Q: The target is adenylate kinase from a Pseudomonadota bacterium: MNKNIHIILLGPPGCGKGTQAQKLIREFGFVQLSTGDMLRAAISKGTEIGMQAKSIIDKGELVSDEIVIGIVRDRIFSTECECGYMLDGFPRTLVQAEKLDQILSDRNQKIDVVLRLCFS

The starting nanobody, numbered sequentially along its chain, is: QVQLQESGGGLVEAGGSLRLSCLGSGLISKIYQMGWFRQAPGKEREFVASIDWNGDETNYADSVKGRFTISRDNAKNTVYLQMSSLKPEDTAVYYCAGLTDTGRMVWGQGTQVTVSS

The two are predicted to dock like this:
Amino acid sequence: MNKNIHIILLGPPGCGKGTQAQKLIREFGFVQLSTGDMLRAAISKGTEIGMQAKSIIDKGELVSDEIVIGIVRDRIFSTECECGYMLDGFPRTLVQAEKLDQILSDRNQKIDVVLRLCFS
Amino acid sequence: QVQLQESGGGLVEAGGSLRLSCLGSGLISKIYQMGWFRQAPGKEREFVASIDWNGDETNYADSVKGRFTISRDNAKNTVYLQMSSLKPEDTAVYYCAGLTDTGRMVWGQGTQVTVSS
Repeated sequence: MNKNIHIILLGPPGCGKGTQAQKLIREFGFVQLSTGDMLRAAISKGTEIGMQAKSIIDKGELVSDEIVIGIVRDRIFSTECECGYMLDGFPRTLVQAEKLDQILSDRNQKIDVVLRLCFS
Repeated sequence: QVQLQESGGGLVEAGGSLRLSCLGSGLISKIYQMGWFRQAPGKEREFVASIDWNGDETNYADSVKGRFTISRDNAKNTVYLQMSSLKPEDTAVYYCAGLTDTGRMVWGQGTQVTVSS
């Protein structure tokens, strides 16, 4: 059975989240998707949305929800994520969550498991 | 298991004010962020305002900055949207929303706000 499992991993930075994620990746073969890594990859590839993000970051500003959502959309529907993925640190806002629900629903997909790390 | 219920909508003249309330019940401690969206007839639902769990961070849509204020009262499990300088284009159904610790949205049933000239 092809297991396309969509996981959200929430918790503060440094809470042991990386260790838990590596155990899950090793066990199930998920692609771990952090917003920072996806953003850097889009900039390196020179995608339209990556170049928009680069301009904002070069000014020392925060990237908008729309740009983050676009980067996430492009990545989760890529061939690299066909076996499943783990979103790390996304969604973090109502706008991000509402848009994620929309883009997944448009494709008849959903988030299957949410892991919350409550470690302080 | 979180439930949200809006109140305070109604009819108001342009330039007037309204205060919307959103009462949360159930496992409210599982909410990371709360806020408001609105939907006018024939339009897509749009973000209005949000407030973080501790009430220190707020965000507003450009169309409402300076006119609307979001706040929360943790003792009452309630989030407020104070709307001032209302315009006819603010007419919409206003929905309270919450982002749970599972990353899923919880929605209220909506309250109608109508701004007449």

The structures, and every verdict on whether a mutation helps, harms or preserves binding, are computed rather than measured.

What does Q33R/G35Y do in the binder's CDR1?

A: The predicted effect is strongly negative. Originally, Q33 rests against target L94 and hydrogen-bonds to its backbone, while G35 only grazes it. The mutant has no reliable pose. Larger side chains may crowd L94, but neither mutation can be singled out.

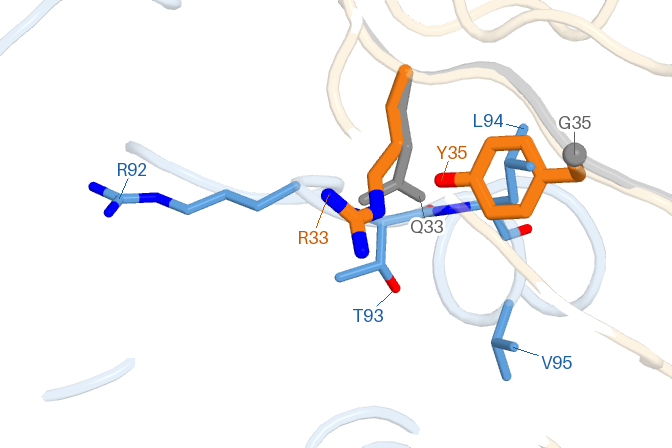
Q33R/G35Y laid onto the earlier pose near target R92 to V95, with old side chains gray, new ones orange and target residues blue. Here and below, any dashes link polar atoms that lie close in one sampled model; the text counts only contacts that most of the models share.

Q: Back on the starting design, what about Q33G/R104V?

A: This mutant is less likely to bind, by the model. Glycine removes the side chain that meets target L94, and valine replaces a CDR3 arginine that hydrogen-bonds to the backbone of target I111. No dependable pose emerges, and either loss could be responsible.

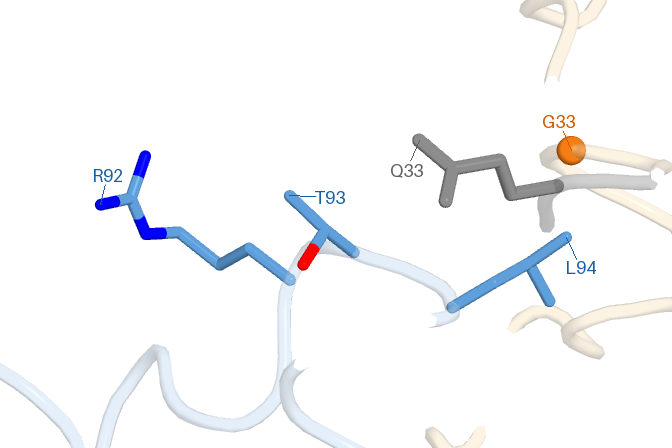
Q33G beside target R92, T93 and L94.

Q: How does L99Y/M105W in CDR3 fare?

A: It has a large negative predicted effect. Binder L99 lies against target R92, T93 and L94, and M105 against L94, A97 and E98. Rigid aromatic rings may not fit where these more pliable chains sit, though the model cannot place the mutant well enough to tell.

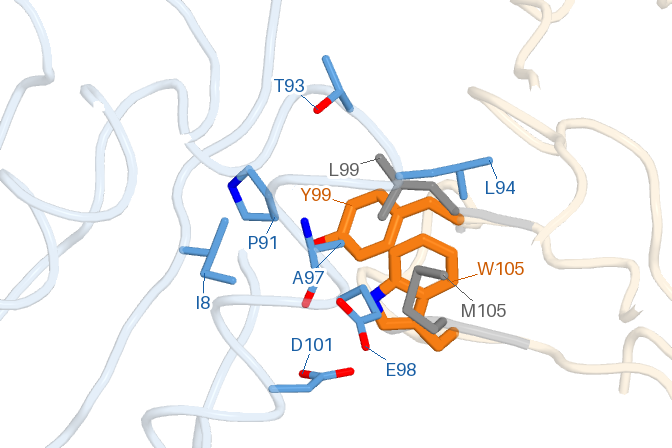
L99Y/M105W laid onto the earlier pose near target P91, T93, L94, A97 and E98.

Q: And Y32T/Q33E in CDR1?

A: By the model, this mutant is more likely to bind, and it becomes the best design so far. E33 keeps glutamine's packing and backbone hydrogen bond with target L94, as suits a side chain of similar shape that also accepts hydrogen bonds. T32 gives up tyrosine's contact with target L10 and hydrogen bond to R116, and binder D101 stops packing against R116. These contacts don't explain the gain.

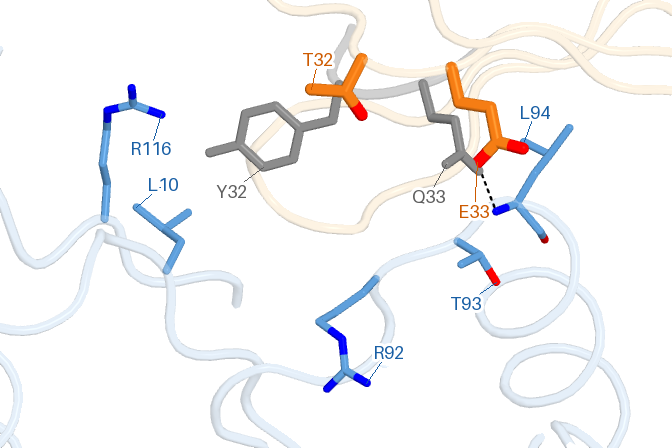
Y32T/Q33E with target L10, R92, T93, L94 and R116.

Q: What happens when R104V alone is added to that design?

A: The predicted effect is neutral, so arginine stays. In this background both arginine and valine lean on target V114, although binder T102 loses its own contact there in the mutant. That hints that glycine was the problem in Q33G/R104V, but the backgrounds differ.

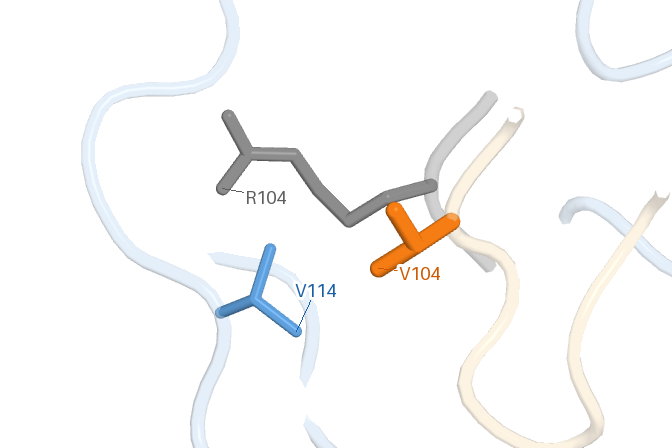
R104V beside target V114.

Q: What about E33F/T102D?

A: It is about as likely to bind, by the model, and is not carried forward. F33 trades the hydrogen bond for packing along target P91 to L94. In CDR3, T102 rested on target L10 and V114, whereas D102 only brushes I111 and D112.

The pose also shifts. Binder S50 reaches target L94, binder L99 swaps T93 for A97, and binder D101 forms a backbone-to-backbone hydrogen bond with V114. Binder K30 no longer sits near the like-charged R116, while binder R45 stops packing on E98. Gains and losses may simply cancel.

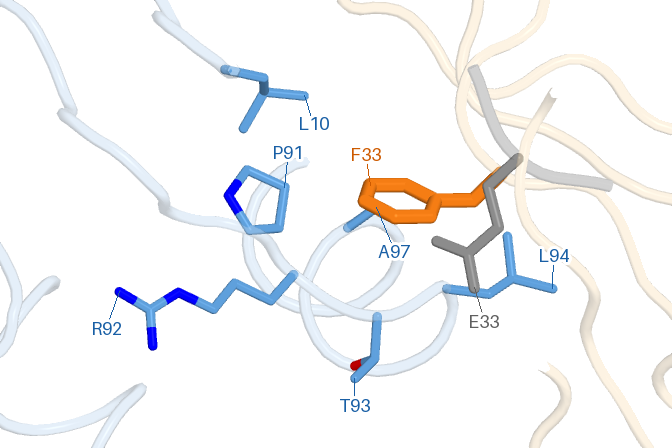
E33F near target P91 to L94, with the old binder laid onto the new pose.

Q: What comes of L99W/M105L?

A: The predicted effect is sharply negative. L99 had covered target T93 and L94, and M105 had covered L94 and A97, but the mutant finds no convincing pose. Both replacements are hydrophobic, so size or shape may be at fault, at either position.

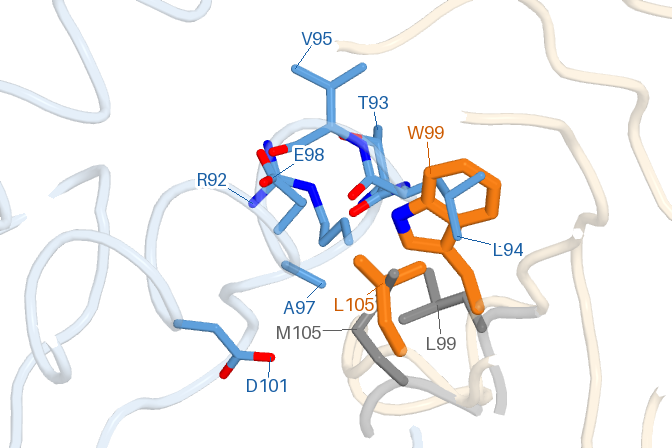
L99W/M105L laid onto the earlier pose near target T93, L94, A97 and E98.

Q: And L99M?

A: Predicted binding is essentially unchanged, and leucine is retained. Methionine keeps the contacts with target T93 and L94 and also reaches R92 and A97. A flexible nonpolar chain seems to fit here, though its extra reach brings no clear benefit.

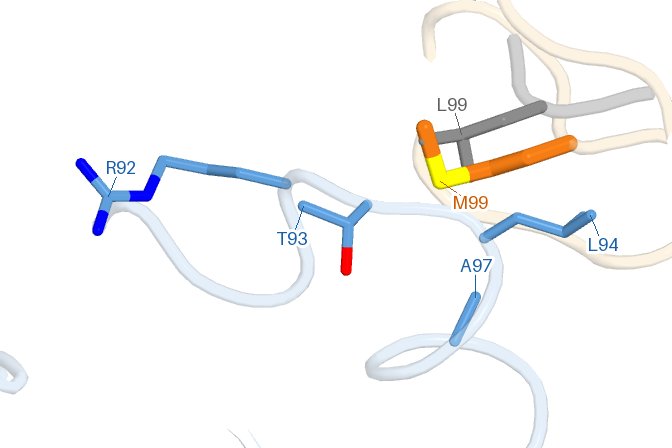
L99M with target R92, T93, L94 and A97.

Q: What does the binder's D101Y do in CDR3?

A: The model makes this mutant far less likely to bind. The aspartate forms a salt bridge with target R116, which uncharged tyrosine cannot reproduce, and no trustworthy pose remains. The charge pairing probably matters, though the ring's bulk may also interfere.

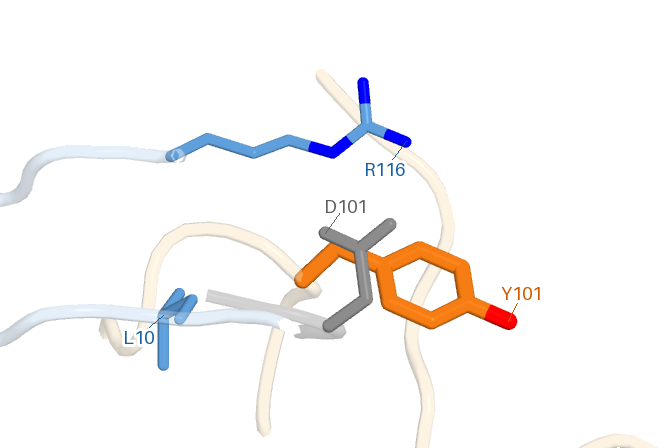
Binder D101Y near target L10 and R116.

Q: How about E33D/G98R?

A: Its predicted effect is heavily negative, and its placement is uncertain. Aspartate is shorter than E33 and may fall short of the target L94 backbone. Arginine adds bulk and charge where G98, in CDR3, only skims L94. Either could be the cause.

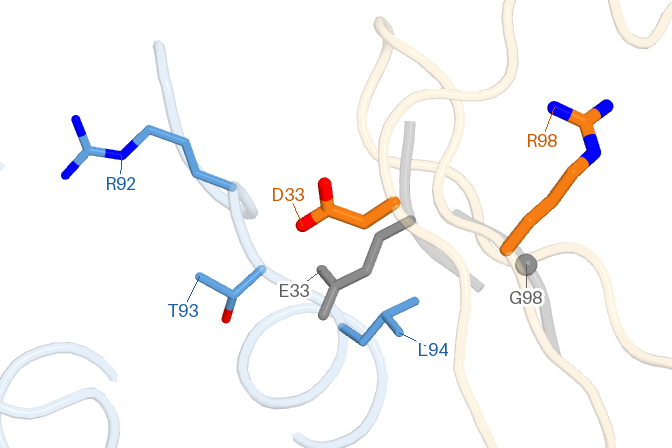
E33D/G98R near target R92, T93 and L94.

Q: What is the result of S50T/M105Q?

A: The mutant is much less likely to bind, by the model. S50 in CDR2 has only a faint contact with target L94, while M105 packs against L94 and A97. Glutamine's polar tip may suit that nonpolar patch poorly, but with no settled pose, threonine's added methyl group cannot be ruled out.

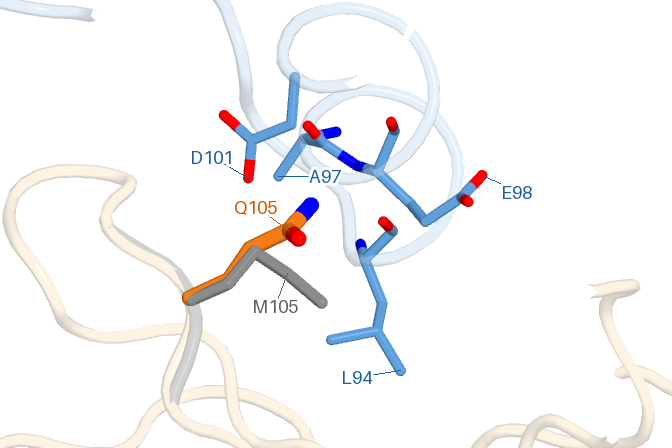
M105Q laid onto the earlier pose near target L94, A97 and E98.

Q: And G55S/G103A?

A: The predicted effect is positive, making this the best design so far. Position 55 in CDR2 makes no lasting target contact as glycine or serine. In CDR3, G103 only grazed target I8, P91 and A97, whereas A103 packs against I8 and P91, although binder T102 loses its packing on V114. The new methyl group plausibly fills a hydrophobic gap, but the two mutations are not tested separately.

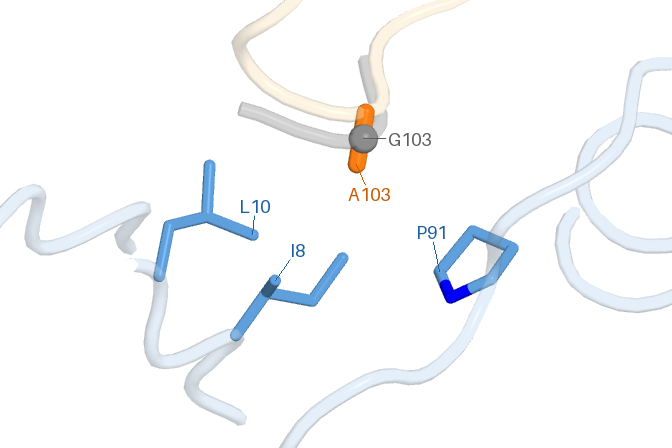
G103A with target I8, L10 and P91.

Q: What does L99N do to that design?

A: It has a strongly negative predicted effect. Leucine's packing on target T93 and L94 gives way to no credible pose. Asparagine is close in size but polar, and methionine was tolerated, so the position appears to need a nonpolar side chain.

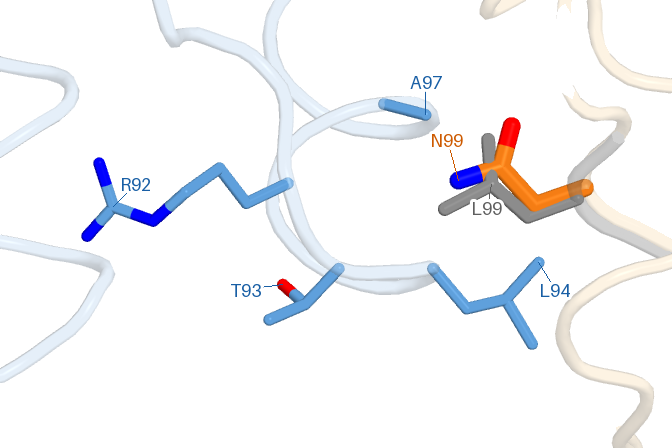
L99N near target R92, T93, L94 and A97.

Q: What about A103L?

A: The model finds no real difference in the likelihood of binding, so alanine stays. Leucine keeps the contact with target P91 and exchanges I8 for L10. This hydrophobic patch seems to accept a larger group without rewarding it.

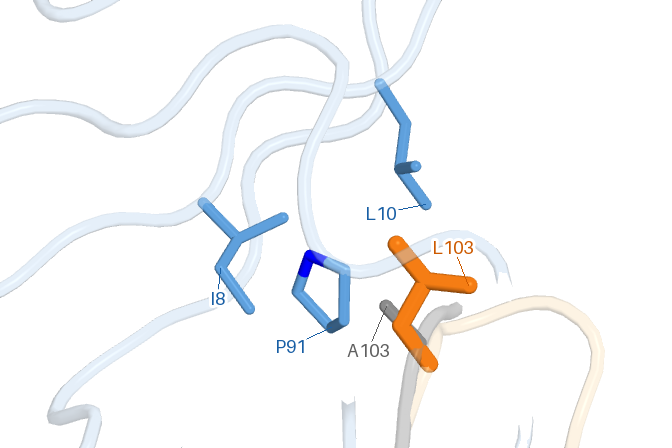
A103L with target I8, L10 and P91.

Q: How does G35Y/A97K fare?

A: By the model, it is far less likely to bind. Binder G35 and A97, the latter at the start of CDR3, are small and only just reach target L94, and the mutant cannot be placed reliably. Both mutants containing G35Y do badly, which suggests crowding, but each carries another mutation.

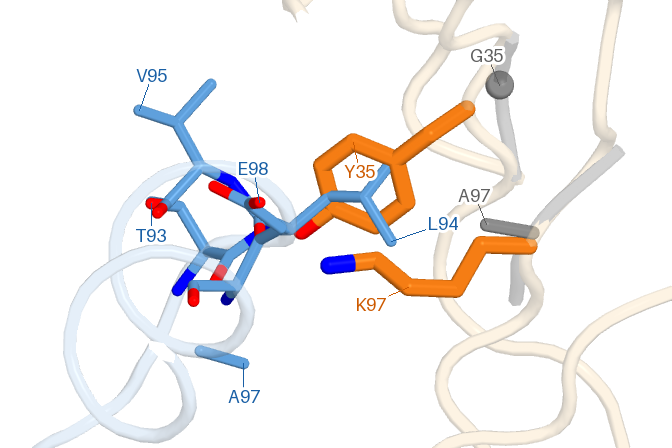
G35Y/A97K laid onto the earlier pose near target T93, L94, V95, A97 and E98.

Q: And T102W?

A: The predicted effect is positive, and the mutation is kept. Threonine had only glancing contact with target L10 and V114, whereas tryptophan packs against V114 and R116, and binder A103 now also meets L10. The broad ring probably covers exposed strand surface that threonine could not, and such rings pair well with arginine.

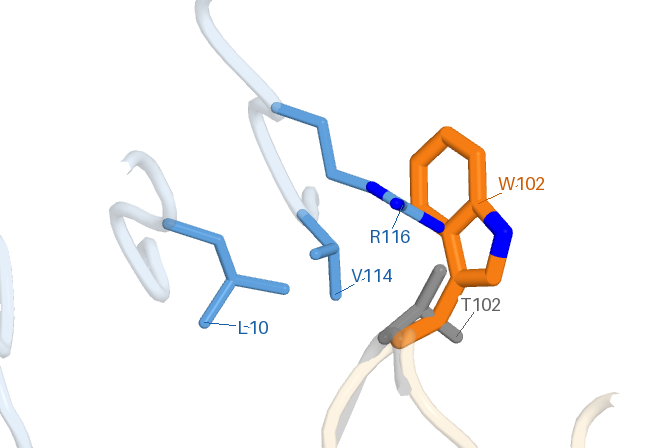
T102W with target L10, V114 and R116.

Q: Which design is best overall?

A: The one carrying Y32T/Q33E/G55S/T102W/G103A. It has a confidently modelled interface and is far more likely to bind than the starting design, by the model. Its sequence is: QVQLQESGGGLVEAGGSLRLSCLGSGLISKITEMGWFRQAPGKEREFVASIDWNSDETNYADSVKGRFTISRDNAKNTVYLQMSSLKPEDTAVYYCAGLTDWARMVWGQGTQVTVSS

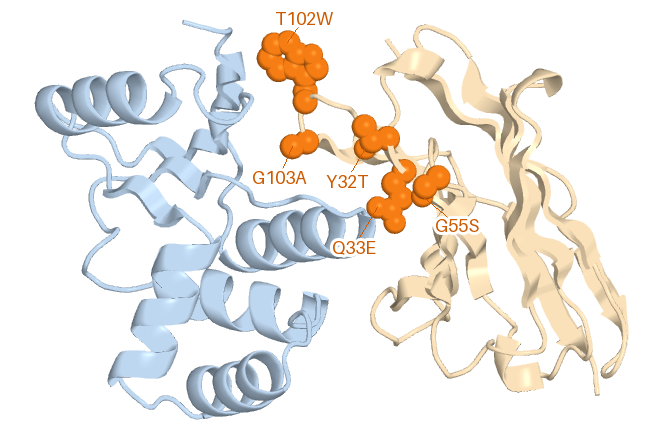
The whole final complex, with the target pale blue, the binder pale orange and side chains that differ from the start as orange spheres.

Q: What does this target want from a binder?

A: The predictions favor close, largely nonpolar packing around target L94. Binder L99 and M105 supply it, with leucine or methionine suiting position 99. Binder E33 adds a hydrogen bond to the L94 backbone, though phenylalanine is tolerated there alongside T102D in a shifted pose. The framework, never mutated, contributes too: F37 meets target L94 and E98, F47 meets V95, W107 meets E98, and R45 forms a salt bridge with E98.

Along the target's strands, the predictions favor an acid at binder 101 to pair with R116, tryptophan at 102 against V114 and R116, and a nonpolar residue at 103, where alanine is enough, against I8, L10 and P91. Binder R104 packs on target I8, I111 and V114 and forms a salt bridge with the target's D101, although valine did about as well in an earlier background.

The clearest things to avoid are polar asparagine at binder 99 and tyrosine in place of the aspartate at 101. Bulky residues at binder 35, 97 or 98, aromatics at 99 and replacements for M105 also look unfavorable in the predictions, but that evidence comes only from paired mutations.